The target is the protein SlyX homolog from Undibacterium.

Target sequence: MTTEERLIDLEIRLTRQDDLVDTLNTQVYRQQKKIDELEALCAAMAARLREVAVAASQRTAVVDERPPHY

Starting minibinder: PPPPDSPEGRIENRNRREEERNRTIISIAIGITPTLDLMVTIMKKILAALDDLLDGKISEAEAARIIGGLLRELAAAIRKLQRLQRALAAQ

Predicted complex (target, then binder):
């Protein structure tokens, strides 16, 4: 293989590696955004569960019909 | 084709393995995003079921059935994500 042929081959391989890195960077960015969204959904779920727990406590208090403690 | 043990044969085998590895990396990485999308969708459905429960649209028994099924689906999606991430790390 001549030096020119080697340089052309190396340029092709470098171009393929650049494309690979670009593709992977795009995927990492998308995945991080989805992970951030999942974290926000976990926080929203925790908030909803606290609301469910409050509603359940209020329902239990009504059924029990005991006067509030002061 | 160069003999496998020649200098030219070793370069060709290395280049072939590198190309196969790159294709595998891309395939695994592309597959991770739909798994995350599914997990987002499942969690939004769980939130909707909790909202329906709070609004009185479904019973506690109905909410438990719906959310229980969604949690099983989420667990399966998490296992798939873990397999994909381990496969990527092994490359």
């Amino acid at each position: 293989m001549t030096t020119e042929e080697r340089l052309i081959d190396l340029e092709i391989r470098l171009t393929r590696q650049d494309d690979l890195v670009d593709t992977l960077n795009t995927q990492v960015y998308r995945q991080q955004k989805k992970i951030d969204e999942l974290e926000a959904l976990c926080a929203a779920m925790a908030a909803r569960l606290r609301e469910v727990a409050v509603a359940a406590s209020q329902r239990t208090a009504v059924v029990d019909e005991r006067p509030p403690h002061y | 084709p160069p003999p496998p043990d020649s200098p030219e044969g070793r370069i060709e085998n290395r280049n072939r393995r590198e190309e196969e590895r790159n294709r595998t990396i891309i395939s695994i990485a592309i597959g991770i995003t739909p798994t995350l999308d599914l997990m987002v969708t499942i969690m939004k459905k769980i939130l909707a079921a909790l909202d329906d429960l709070l609004d009185g649209k479904i019973s506690e028994a109905e909410a438990a059935r719906i959310i229980g099924g969604l949690l099983r689906e989420l667990a399966a999606a998490i296992r798939k994500l873990q397999r994909l991430q381990r496969a990527l790390a092994a490359q």

None of these binders has been made or tested, so every structure and binding effect described here is a prediction.

The starting design is the first reference. Met43, in the binder's first helix, rests against the target's Leu38, Leu41 and Cys42. What happens on changing methionine 43 to arginine?

Prediction: The modelled interface deteriorates sharply. Arg43 keeps those neighbors and also reaches the target's Met45, but it probably pays heavily for placing a charge among nonpolar side chains.

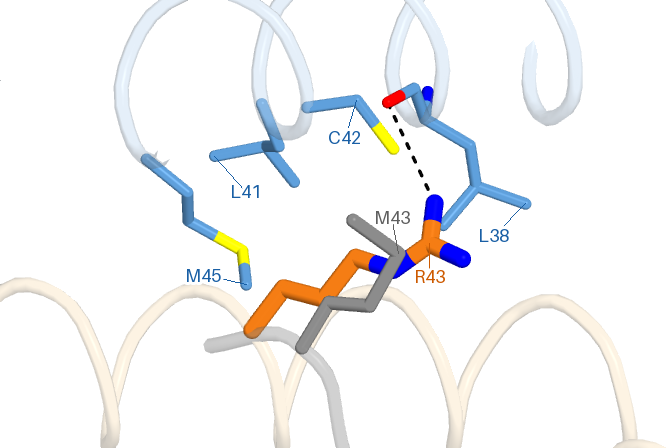
Methionine 43 to arginine beside the target's Leu38, Leu41, Cys42 and Met45, with the old side chain gray, the new one orange and target residues blue. Here and below, any dashes link polar atoms that lie close in one sampled model; only those that persist from model to model count as bonds in the text.

The binder's Glu19 and Glu60 form salt bridges with the target's Arg16 and Arg59, respectively. How does a mutant fare with glutamate 19 to glutamine and glutamate 60 to lysine?

Prediction: The pair is predicted to be harmless, and the reference stays. Gln19 only grazes Arg16, and Lys60 has no lasting target contact, so neither bridge seems essential.

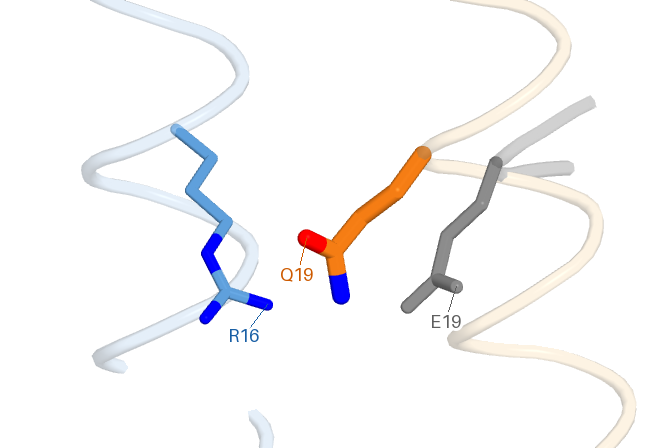
Glutamate 19 to glutamine, with the target's Arg16.

Met43 lies against the target's Leu38, Leu41 and Cys42, while Glu73, in the binder's second helix, makes no consistent target contact. What follows from methionine 43 to serine together with glutamate 73 to glutamine?

Prediction: Predicted affinity rises, and this mutant becomes the reference. Ser43 touches only Leu41, and Gln73 stays out of contact. The binder's Leu50 gains the target's Met45, while its Val40 loses Leu41. A small, neutral residue at 43 may let the helices settle together where arginine could not, though neither mutation can be credited alone.

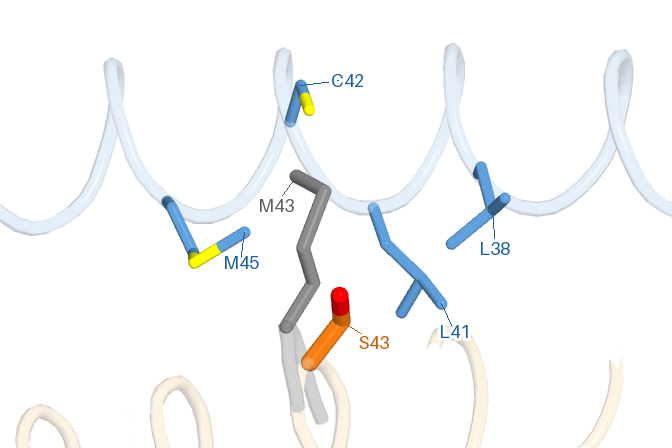
Methionine 43 to serine, with the target's Leu38, Leu41, Cys42 and Met45.

The binder's Leu36 nestles against the target's Gln31, Lys34 and Ile35. What does leucine 36 to aspartate do?

Prediction: This mutant is predicted to bind far worse. Asp36 retains only Lys34, and the binder's Ala29 and Thr33 lose their hydrogen bonds to Gln31. A short, charged side chain probably cannot replace leucine's nonpolar packing, even beside a lysine.

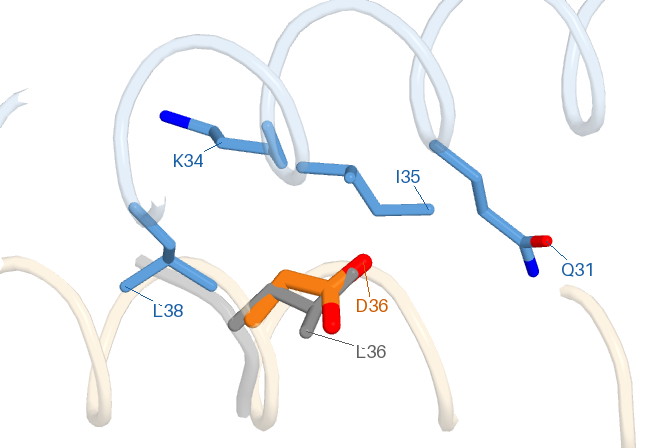
Leucine 36 to aspartate, with the target's Gln31, Lys34, Ile35 and Leu38.

The binder's Ala29 makes a backbone hydrogen bond to the target's Gln31, and Glu60 pairs with the target's Arg59. What is the effect of alanine 29 to arginine plus glutamate 60 to tryptophan?

Prediction: Predicted affinity falls. Arg29 keeps the backbone bond, adds another hydrogen bond to Gln31 and touches the target's Leu24. Trp60 trades the salt bridge for the target's Val52 and Ala56, and the binder's Asn15 loses a hydrogen bond to Asp9. The contacts do not clearly explain the decline, and either mutation could be responsible.

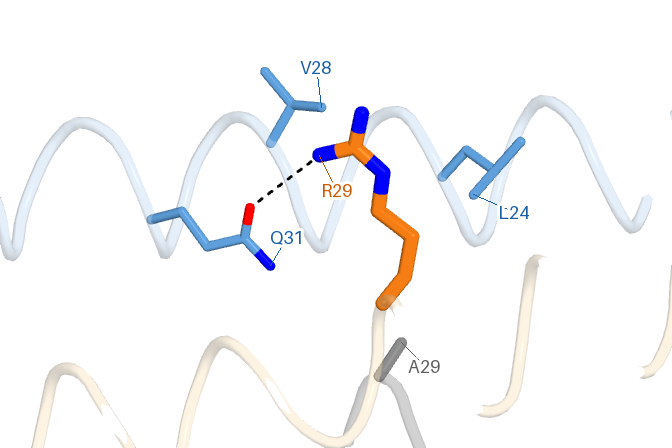
Alanine 29 to arginine, with the target's Leu24, Val28 and Gln31.

Farther along the first helix, the binder's Leu50 meets the target's Met45, Arg48 and Leu49. How does leucine 50 to valine turn out?

Prediction: The mutation is predicted to be harmful. Val50 reaches only Arg48, while the binder's Asp51 and Leu53 lose their packing against Arg48 and Val52, respectively. Valine is nonpolar but apparently too short to span this patch.

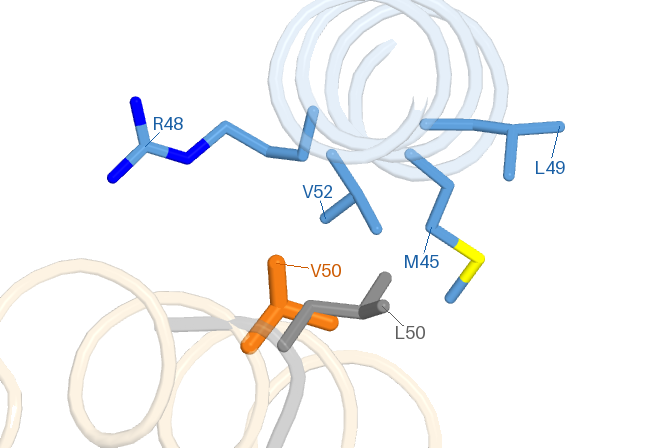
Leucine 50 to valine, with the target's Met45, Arg48, Leu49 and Val52.

The binder's Val40 touches the target's Glu37 and Leu38. What comes of valine 40 to isoleucine?

Prediction: The modelled interface improves, making this mutant the reference. Ile40 keeps both contacts and extends to the target's Lys34 and Leu41, and the binder's Thr33 and Asp37 now also lean on Lys34. The extra carbon likely fills space that valine left open.

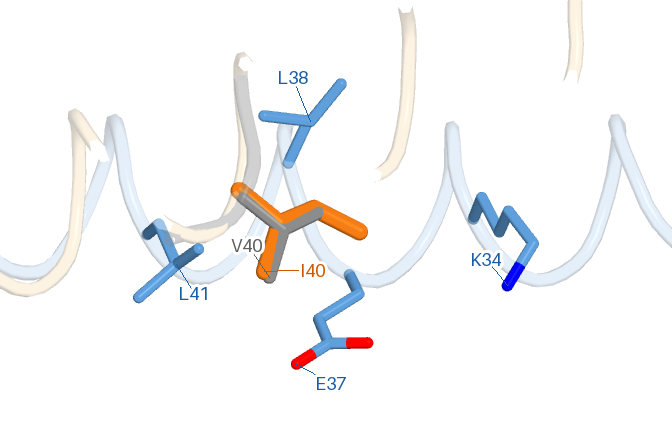
Valine 40 to isoleucine, with the target's Lys34, Glu37, Leu38 and Leu41.

The binder's Leu36 still sits against the target's Gln31, Lys34 and Ile35. What about leucine 36 to lysine?

Prediction: Predicted affinity decreases steeply. Lys36 touches Lys34 and hydrogen-bonds to Gln31 but loses Ile35, and the binder's Thr33 loses its hydrogen bond to Gln27. Both charges give up Ile35 and fare badly, suggesting that this site needs a nonpolar side chain.

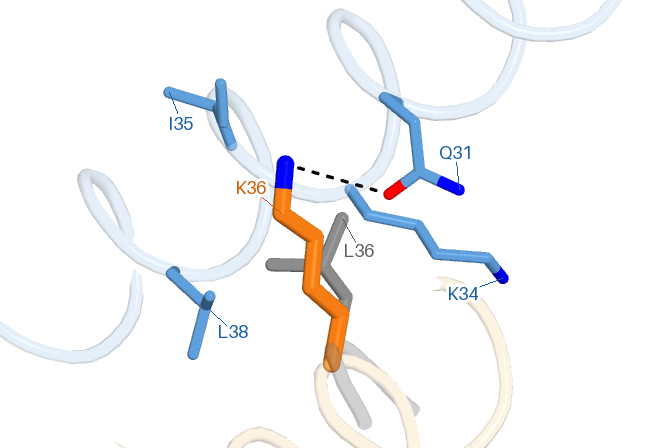
Leucine 36 to lysine, with the target's Gln31, Lys34, Ile35 and Leu38.

Near the end of the first helix, the binder's Leu54 lies on the target's Glu51 and Val52. How does the mutant with leucine 54 to glutamate compare?

Prediction: It is predicted to bind worse. Glu54 forms a salt bridge with the target's Arg48 but abandons both old contacts, and the binder's Asp51 and Leu53 lose packing too. The bridge seems a poor exchange for nonpolar cover over Val52.

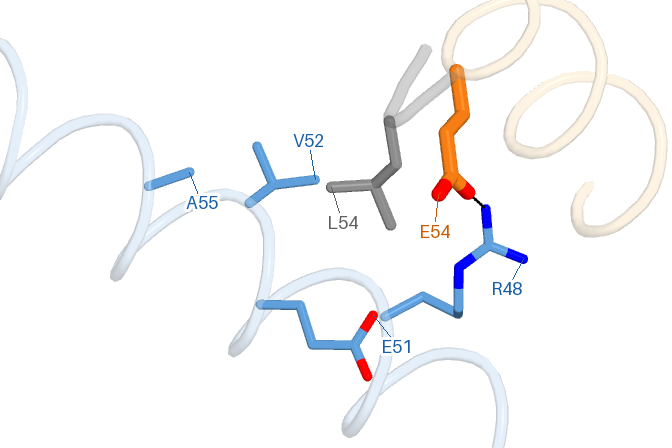
Leucine 54 to glutamate, with the target's Arg48, Glu51, Val52 and Ala55.

Pro34 sits within the binder's first helix and has no stable contact with the target. What does proline 34 to aspartate bring?

Prediction: Predicted affinity increases, and the mutant is adopted as the reference. Asp34 makes no stable contact either. Elsewhere, the binder's Ala29 gains packing against Gln27 and its Leu47 against Arg48, while Asn15 loses a hydrogen bond to Asp9. Proline cannot donate a backbone hydrogen bond, so replacing it may let the helix lie more regularly along the target.

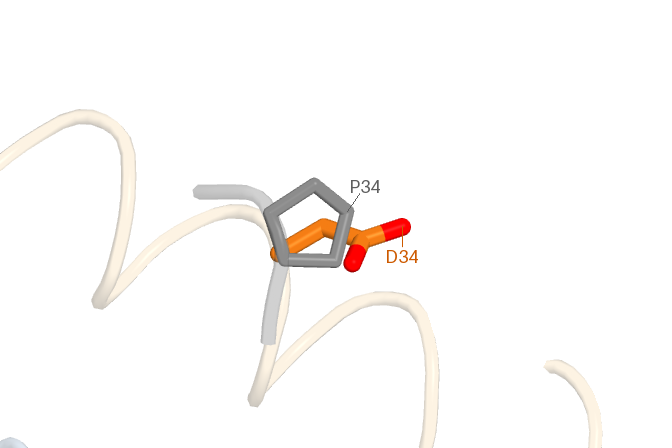
Proline 34 to aspartate, with no target residue near enough to be drawn.

The binder's Asn22 touches the target's Leu20, and Leu54 now contacts the target's Arg48, Glu51 and Val52. What results from asparagine 22 to histidine with leucine 54 to phenylalanine?

Prediction: Predicted affinity holds about level, so the reference stands. His22 adds the target's Arg16 and Phe54 keeps leucine's partners, but the binder's Leu47 and Asp51 stop packing against Arg48. Unlike glutamate, phenylalanine may preserve the nonpolar cover at 54, although the paired mutations could mask each other.

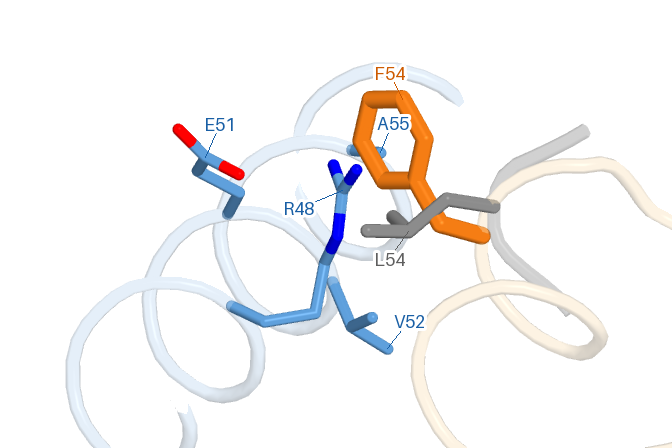
Leucine 54 to phenylalanine, with the target's Arg48, Glu51, Val52 and Ala55.

The binder's Ile46 contacts the target's Met45. What happens with isoleucine 46 to threonine?

Prediction: The modelled interface is about as good as before, and the reference is kept. Thr46 still touches Met45, perhaps because its similarly branched shape suffices here.

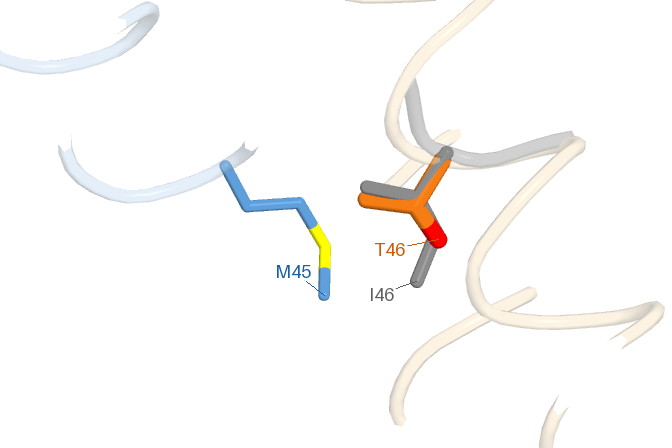
Isoleucine 46 to threonine, with the target's Met45.

The binder's Ile32 rests on the target's Gln31, and Leu47 on the target's Ala44, Met45 and Arg48. How do isoleucine 32 to asparagine and leucine 47 to phenylalanine fare together?

Prediction: The combination is predicted to be harmful. Asn32 only brushes Gln31. Phe47 keeps leucine's partners, but the binder's Asp51 loses its packing against Arg48. Thinner packing at 32, an awkward ring at 47, or both may be responsible.

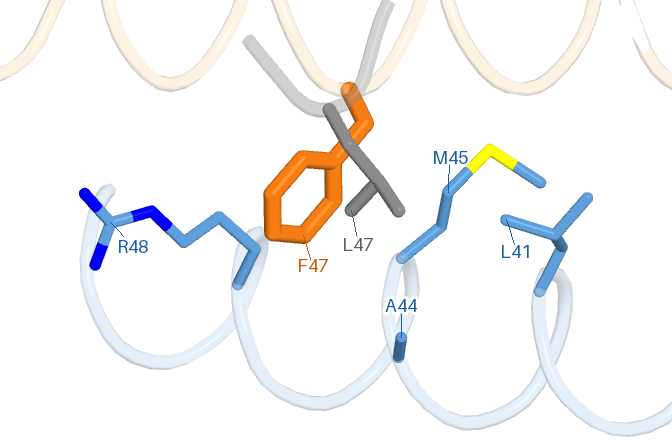
Leucine 47 to phenylalanine, with the target's Leu41, Ala44, Met45 and Arg48.

Early in the first helix, the binder's Asn15 lightly contacts the target's Asp9, Arg13 and Arg16. What is the effect of asparagine 15 to aspartate?

Prediction: The mutant is predicted to bind about equally well, leaving the reference in place. Asp15 lies near the like-charged Asp9, but solvent may soften the repulsion at this edge of the interface.

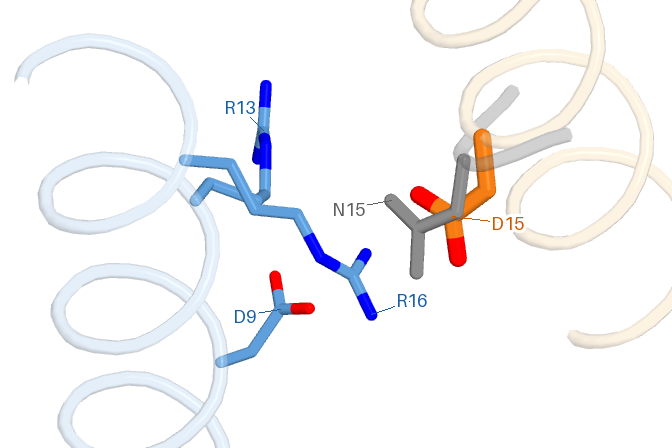
Asparagine 15 to aspartate, with the target's Asp9, Arg13 and Arg16.

The binder's Thr33 hydrogen-bonds to the target's Gln27 and Gln31 and leans on Lys34. What follows from threonine 33 to tyrosine?

Prediction: Predicted affinity is essentially unchanged, and the mutation is not carried forward. Tyr33 gives up the hydrogen bonds and lies against the target's Arg30 and Lys34. Packing the ring on those long side chains may offset the loss.

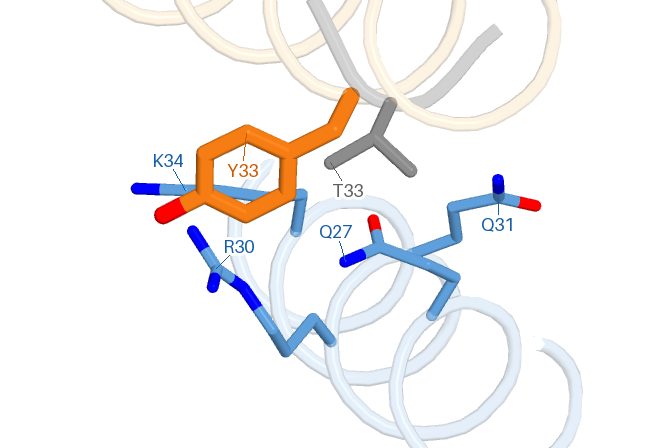
Threonine 33 to tyrosine, with the target's Gln27, Arg30, Gln31 and Lys34.

The binder's Leu47 covers the target's Ala44, Met45 and Arg48. How does leucine 47 to glutamate turn out?

Prediction: The modelled interface deteriorates. Glu47 packs against Arg48 and forms a salt bridge with it, but loses Ala44 and Met45. As at 54, a charge pair apparently cannot repay lost nonpolar contact.

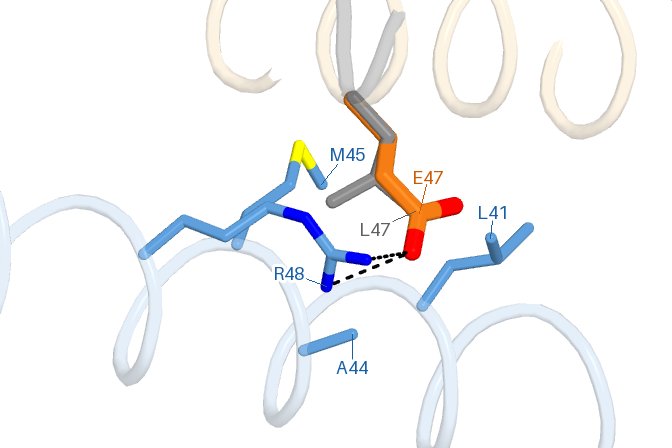
Leucine 47 to glutamate, with the target's Leu41, Ala44, Met45 and Arg48.

The binder's Glu18 forms a salt bridge with the target's Arg13. What does glutamate 18 to aspartate do?

Prediction: The mutation is predicted to be harmless, and the reference stays. Asp18 keeps the bridge, probably because the flexible arginine can reach a shorter partner.

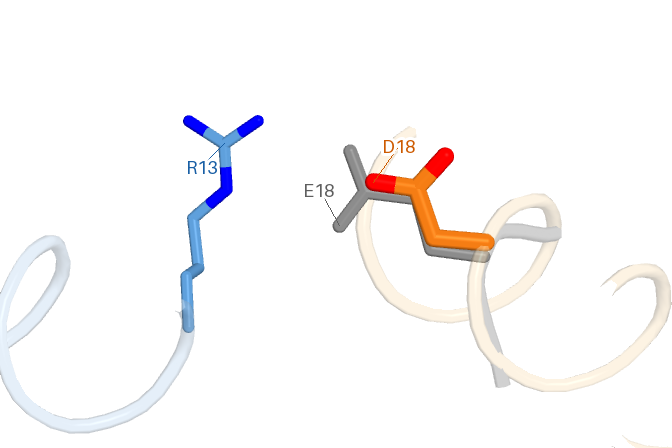
Glutamate 18 to aspartate, with the target's Arg13.

The best design overall carries proline 34 to aspartate, valine 40 to isoleucine, methionine 43 to serine and glutamate 73 to glutamine. It is predicted to bind far better than the starting design, with a confidently modelled interface.

Final sequence: PPPPDSPEGRIENRNRREEERNRTIISIAIGITDTLDLMITISKKILAALDDLLDGKISEAEAARIIGGLLRQLAAAIRKLQRLQRALAAQ

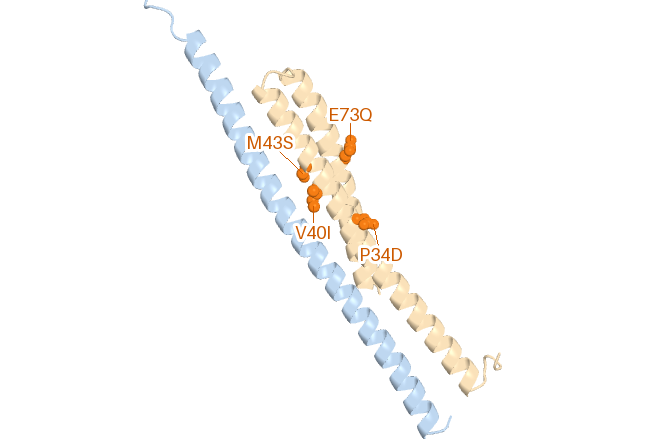
The final complex, with the target pale blue, the binder pale orange and the side chains that differ from the start as orange spheres.

The predictions favor a long binder helix that lays a nonpolar stripe along the target. Binder positions 36, 40, 47, 50 and 54 appear to carry the interface: leucine at 36 against the target's Ile35, isoleucine at 40 over Leu38 and Leu41, and leucines at 47, 50 and 54 along Ala44, Met45, Arg48 and Val52. They also favor aspartate over proline at 34, and a small, neutral serine at 43, though serine appears only alongside Gln73. The binder's polar contacts at 15, 18, 19, 22, 33 and 60 look more forgiving, as does position 46. The predictions argue against shortening Leu50 and against charged side chains at 36, 43, 47 or 54, even where a new salt bridge forms.